Engineer: The target is a wall-associated protein from Archangiaceae, and its site is mostly loops, with a short piece of helix.

Target sequence: MSQALGSSEPPQCKGQQHHLISRRIAKGLSRHPTLKGLYEPRDPRLVSRAKDEQAHCGYQEWHRKVDEEVVNWLEQFPQATPKQFMDKLREIYSRPEMKARFPNGF

Starting minibinder, 71 residues: QSLREQREQQIAEAVQEYGEALIELMKVKPKKGARARRRVYPMFREMYGPKALRQFKRSMARRIREMKAAQ

A model of the two together, with the target as the first chain:
């Protein structure tokens, strides 16, 4: 069972449904020139089912790293298209450790 | 493939990508989807030109009719 490391609060299990568009990513999207307004915080179109509740428990280190990577990517590519954004998300969620957490993708 | 053909393919792909993203948003958040569509139009014109924007607007009108018919 995984445990959130480095959290200042006890982890909370959020069930098995993971929203790919975190509030942090949505904030990055809100200031992105070509993707602004196309996606919502916790957008229901972009959801993946975690393997179990422990894989989706609290705000874990893997989740912080994904949020940071996506926000940085958005800043690096101010002309990214919807397909390029989806391809970036697919690449992240295709990594072995992410496939272990979310085996059915999104 | 010529530069003109590559440009036309780029426009067709953008029409598809933004159209799908907007329609899917409208299905879950209709008012926000409508607002996003109007915001996308000036951006689309700036990136792809006024002829491409007309093409995109026609595609959006068709997509919205199809979405409503599929209720």
């Amino acid at each position: 069972m995984s445990q959130a490391l480095g959290s200042s609060e006890p982890p909370q299990c959020k069930g098995q449904q993971h929203h790919l568009i975190s509030r942090r990513i949505a904030k990055g999207l809100s200031r992105h020139p070509t993707l602004k307004g196309l996606y919502e915080p916790r957008d229901p179109r972009l959801v993946s089912r975690a393997k179990d509740e422990q894989a989706h428990c609290g705000y874990q280190e893997w989740h912080r790293k994904v949020d940071e990577e996506v926000v940085n990517w958005l800043e690096q590519f101010p002309q990214a298209t919807p397909k390029q954004f989806m391809d970036k998300l697919r690449e992240i969620y295709s990594r072995p450790e992410m496939k272990a957490r979310f085996p059915n993708g999104f | 493939q010529s530069l003109r053909e590559q440009r036309e393919q780029q426009i067709a792909e953008a029409v598809q990508e933004y159209g799908e993203a907007l329609i899917e948003l409208m299905k879950v958040k209709p008012k926000k989807g409508a607002r996003a569509r109007r915001r996308v139009y000036p951006m689309f014109r700036e990136m792809y030109g006024p002829k491409a924007l007309r093409q995109f607007k026609r595609s959006m009108a068709r997509r919205i009719r199809e979405m409503k018919a599929a209720q």

How do they meet?

Analyst: All structures and effects here are computed by structure prediction, not measured. On the binder's first helix, E17 hydrogen-bonds to target T81 and K83, Y18 and A21 rest against target P82, and Y18, L22 and L25 gather around target L38. On its second helix, K32 forms a salt bridge with target E40, R39 meets target K36, and M43 and M47 cover target T34.

Engineer: With that as the parent, what does R39E+M43F do?

Analyst: This candidate is expected to be a much weaker binder. Binder R39 hydrogen-bonds to the backbone of target K36, whereas glutamate finds no lasting partner. F43 still touches target T34. The lost bond may matter, but either mutation could be responsible.

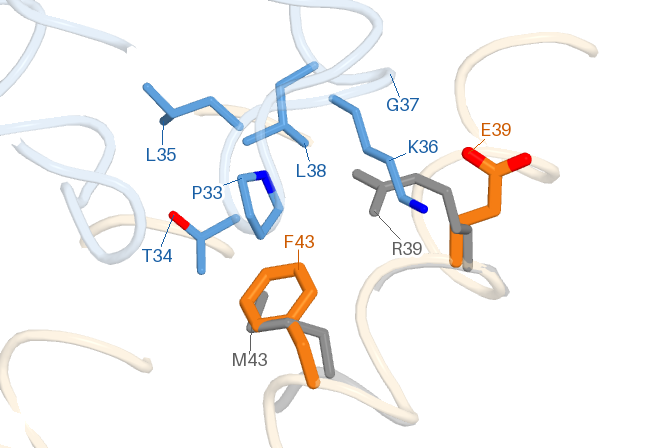
R39E+M43F near target T34 and K36, with old side chains gray, new ones orange and target residues blue. Each close-up shows one of several predicted models, with close polar atoms joined by dashes; only those that persist from model to model count as bonds in the text.

Engineer: And M43L+Y48E?

Analyst: A far weaker binder is expected. Leucine keeps methionine's contact with target T34, and glutamate gives up only tyrosine's faint touch on target T81. These contacts don't explain so large a drop.

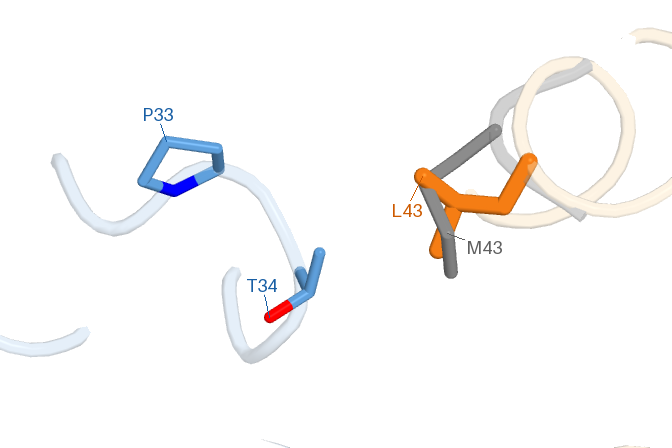
M43L beside target P33 and T34.

Engineer: What about Y18N+M43Y?

Analyst: It is predicted to bind much more weakly. Binder Y18 hydrogen-bonds to the backbone of target T34 and lies against L38 and P82, a span asparagine probably cannot cover. The candidate has no reliable placement, so its contacts are unknown.

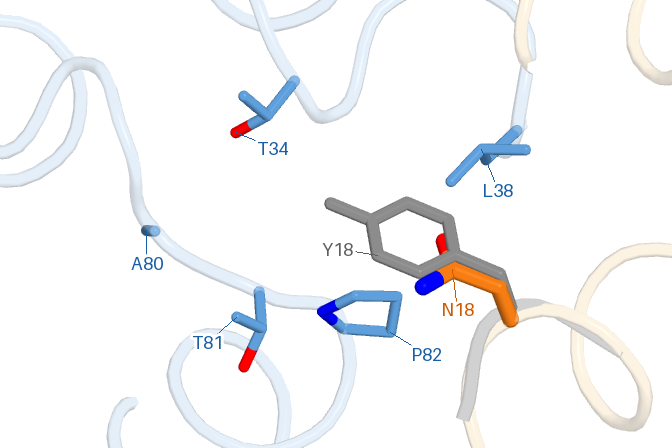
Y18N laid onto the parent's pose, with target T34, L38 and P82.

Engineer: How does Q16E+Y18H fare?

Analyst: Expect a much weaker binder, with no dependable docking. Binder Q16 has no regular contact to lose, so suspicion falls on replacing tyrosine with a smaller, more polar ring.

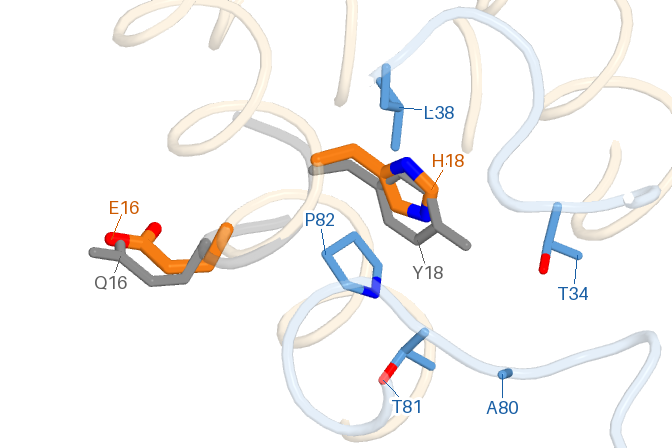
Q16E+Y18H, with target T34, L38 and P82.

Engineer: What happens with A21D?

Analyst: That mutation alone is expected to make a far weaker binder, and its position on the target becomes uncertain. Alanine sits against target P82, where burying a charged carboxylate is probably costly.

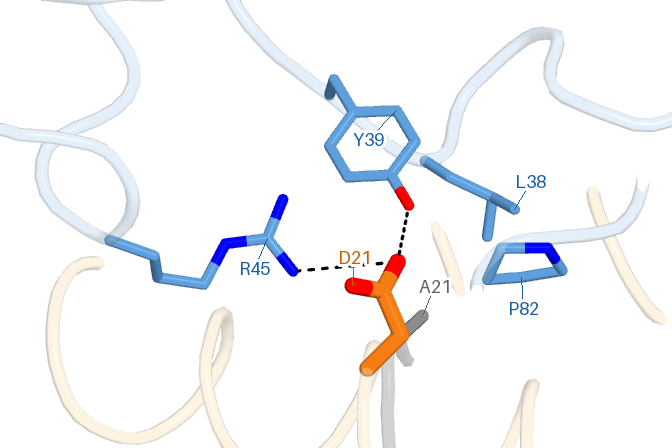
A21D among target L38, Y39, R45 and P82.

Engineer: And E24K+R39K?

Analyst: The prediction is a weaker binder. K39 loses arginine's hold on target K36, while K24, like the glutamate before it, only grazes target R45, now with a like charge. Binder A21 also loses its backbone hydrogen bond to that arginine. A new salt bridge from binder K29 to target E40 apparently doesn't compensate.

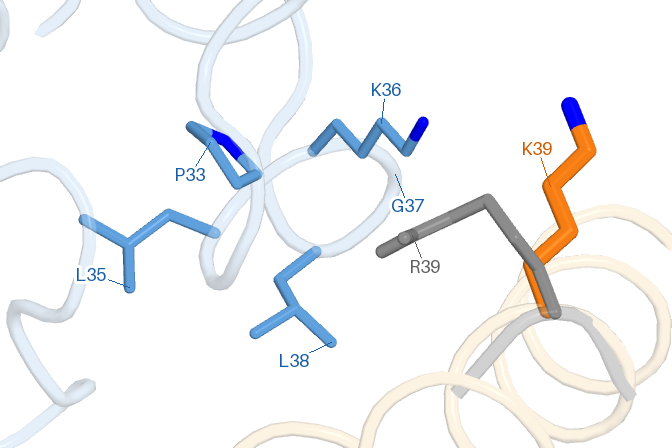
R39K near target K36 and G37.

Engineer: What does M43H give?

Analyst: A much weaker binder is predicted, without a trustworthy pose. Flexible, nonpolar methionine may fit against target T34 in a way that a rigid, polar ring cannot.

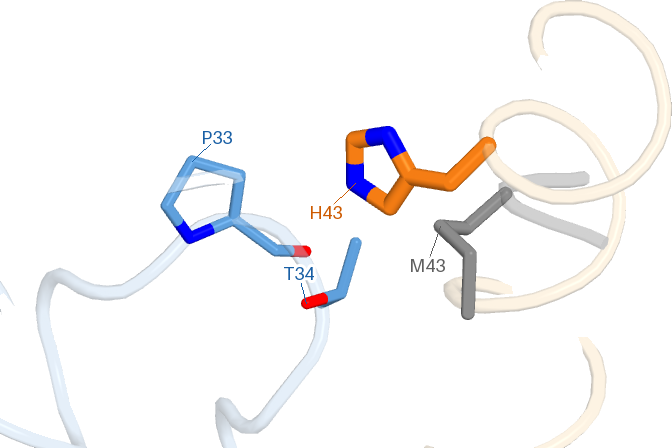
M43H beside target P33 and T34.

Engineer: How about Y18F+M47I?

Analyst: This is expected to be a stronger binder, and it becomes the parent. Phenylalanine lacks the hydroxyl for tyrosine's hydrogen bond but nestles among target T34, L38, T81 and P82. Binder position 47 shifts from target T34 to Q79, and binder K29 reaches target E40. Binder A21 and R39 lose their hydrogen bonds too, so packing seems to outweigh those bonds, though neither mutation can be credited alone.

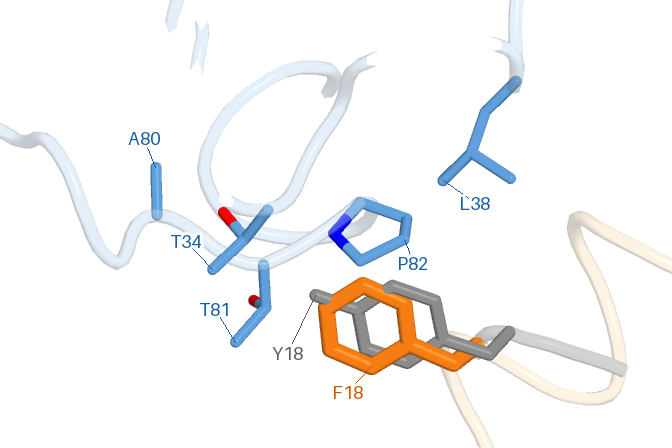
Y18F among target T34, L38, T81 and P82.

Engineer: What follows from L25W+A36N?

Analyst: Predicted binding is much weaker than the new parent's. Tryptophan leaves target L38 and lies against charged E40, D43 and R45. Asparagine adds a hydrogen bond to the backbone of target G37, while binder K29 loses target E40. Giving up leucine's nonpolar contact may be part of the cost.

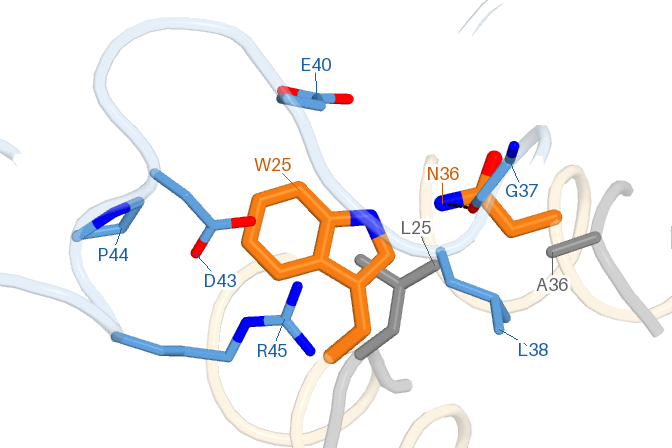
L25W+A36N near target G37, L38, E40 and R45.

Engineer: And A21M+L22I?

Analyst: The pair is expected to yield a weaker binder. M21 reaches beyond target P82 to L38 and Y39 and restores the backbone hydrogen bond to target R45, while I22 keeps leucine's contact with target L38. The added contacts may reflect crowding.

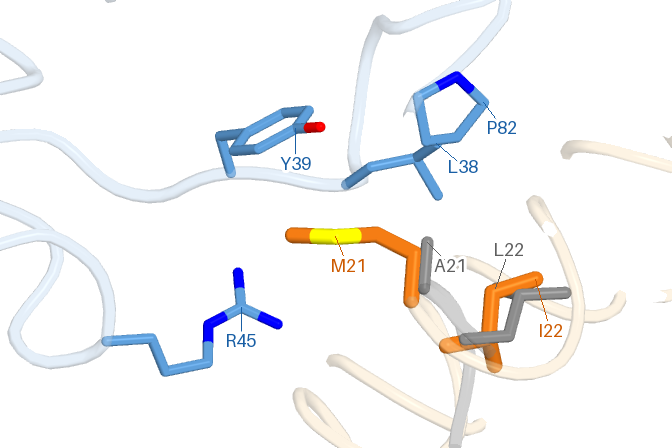
A21M+L22I beside target L38, Y39, R45 and P82.

Engineer: What about A21I?

Analyst: It is expected to be a far weaker binder. Isoleucine also adds target L38 and Y39 to alanine's contact with P82, but its branched bulk probably fits poorly where the helix approaches so closely.

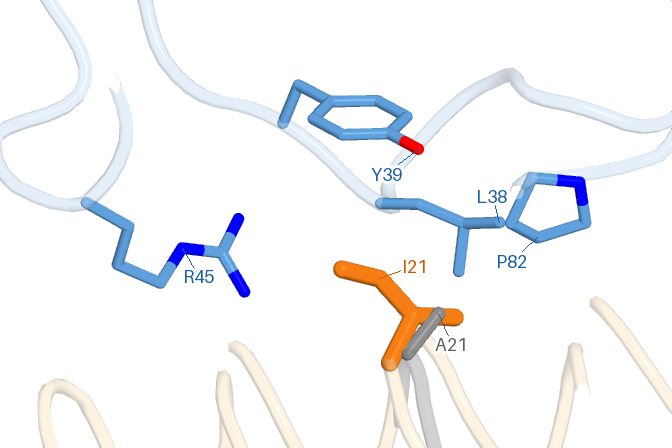
A21I with target L38, Y39 and P82.

Engineer: And A21L+L25V?

Analyst: Again, the prediction is a much weaker binder. L21 makes the same extra contacts, while the shorter V25 scarcely reaches target L38 and R45. Crowding at one position and a gap at the other could both hurt, despite a salt bridge gained between binder K29 and target E40.

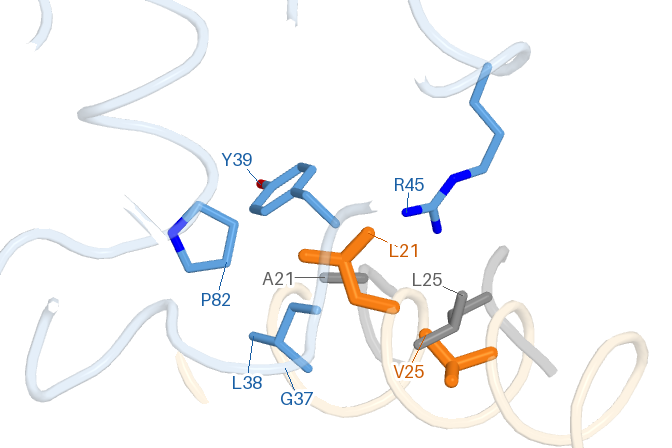
A21L+L25V near target L38, Y39, R45 and P82.

Engineer: What does E17A do?

Analyst: A stronger binder is expected, and this candidate takes over as parent. Alanine drops glutamate's hydrogen bonds to target T81 and the K83 backbone, yet stays against P82 and K83. Perhaps those bonds don't repay the cost of pulling a charged, flexible side chain out of water.

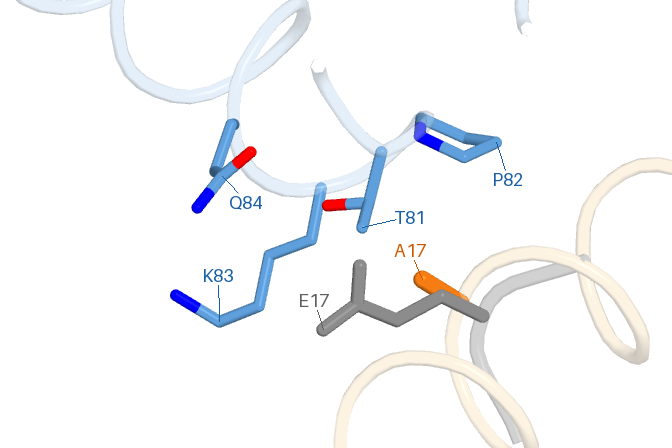
E17A beside target T81, P82 and K83.

Engineer: How does F18N+K29R compare?

Analyst: It comes out as a far weaker predicted binder, with no credible placement. In the parent, F18 sits among target T34, L38, T81 and P82, and loop residue K29 touches target E40. Losing the ring is the likelier cause, since arginine preserves lysine's charge.

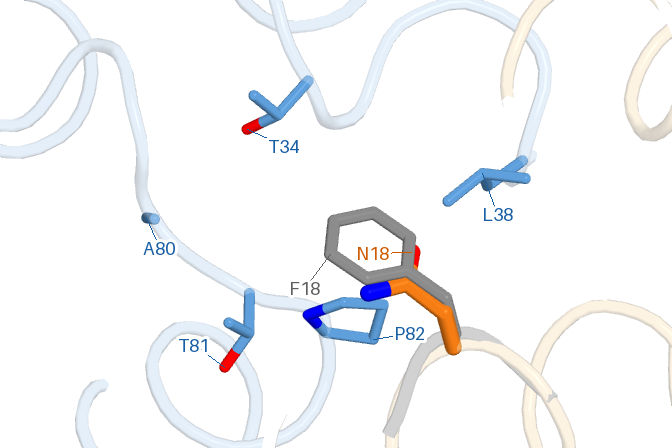
F18N laid onto the parent's pose, with target T34, L38 and P82.

Engineer: And E24D+I47T?

Analyst: Expected binding is about the same, so the parent stays. Aspartate turns a glancing contact with target R45 into a salt bridge, and threonine meets target Q79 as isoleucine does. Both mutations may be neutral, or they may cancel.

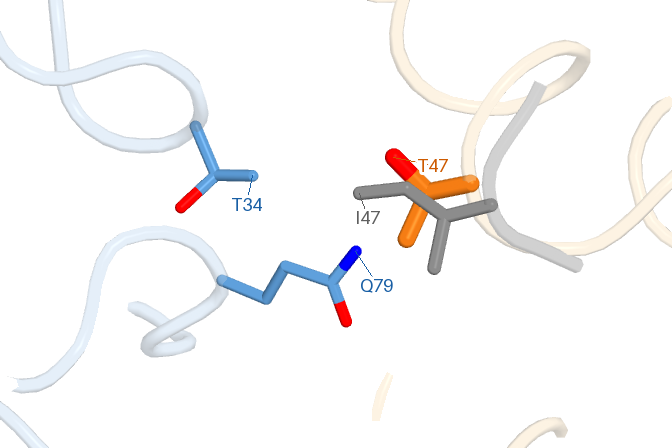
I47T near target T34 and Q79.

Engineer: What about F18L?

Analyst: Leucine there is expected to make a much weaker binder, and no convincing pose emerges. Being nonpolar seems insufficient: the patch around target L38 and P82 probably needs the breadth of an aromatic ring.

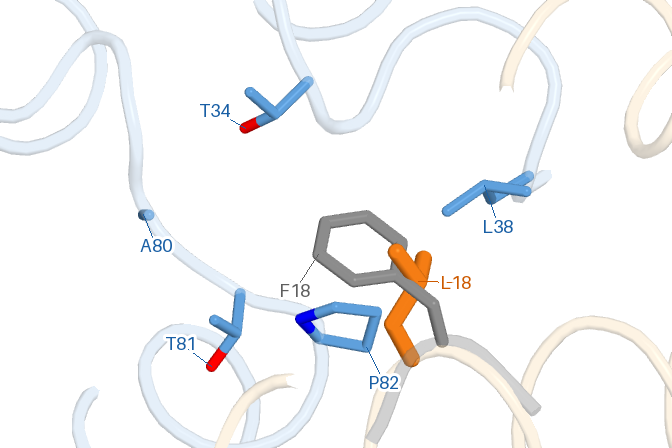
F18L laid onto the parent's pose, with target T34, L38 and P82.

Engineer: And R39K by itself?

Analyst: Predicted binding is essentially unchanged, and the mutation isn't kept. Lysine loses the contact with target K36 but also avoids its like charge, possibly an even trade. That hints at E24K as the problem in E24K+R39K, although in that earlier parent R39 has a hydrogen bond to lose.

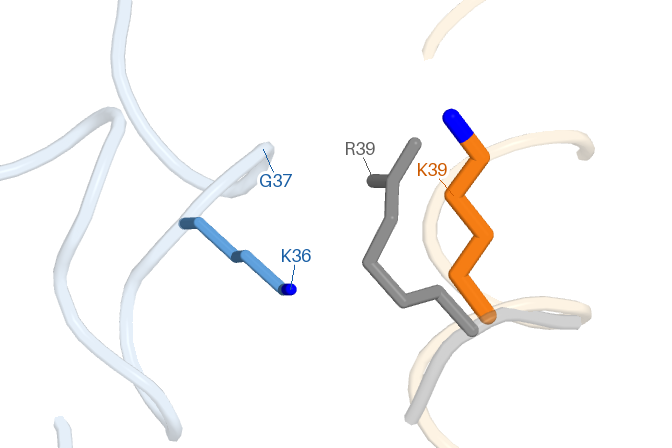
R39K beside target K36 and G37.

Engineer: Which candidate is best overall?

Analyst: The one carrying E17A+Y18F+M47I, which is expected to be a much stronger binder than the start and has a confidently predicted interface.

Its sequence: QSLREQREQQIAEAVQAFGEALIELMKVKPKKGARARRRVYPMFREIYGPKALRQFKRSMARRIREMKAAQ

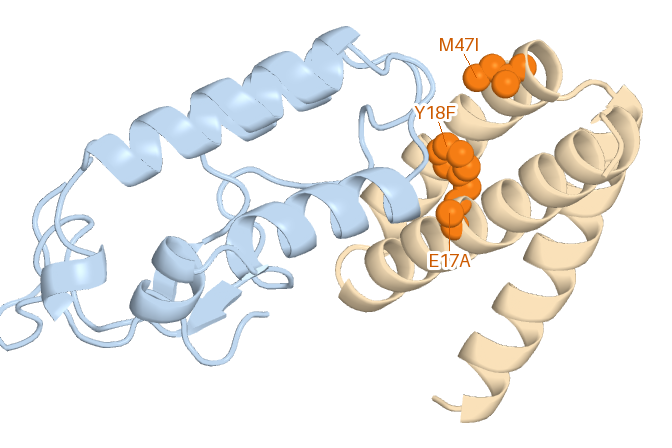
The final complex, with the target pale blue, the binder pale orange and the side chains from E17A+Y18F+M47I as orange spheres.

Engineer: So what does this target want from a binder?

Analyst: The predictions favor a close-fitting nonpolar face on the first helix: phenylalanine at 18 among target T34, L38, T81 and P82, alanines at 17 and 21 against target P82, and leucines at 22 and 25 on target L38. On the second helix, they favor keeping methionine at 43 against target T34. Binder K29 and K32 flank target E40, though neither is varied alone, and binder positions 24, 39 and 47 appear to allow some substitution.

They disfavor bulk or negative charge at binder position 21, smaller side chains at 18, histidine at 43 and, less certainly, resizing L25. Extra hydrogen bonds or salt bridges don't reliably improve predicted binding here, where shape seems to matter more.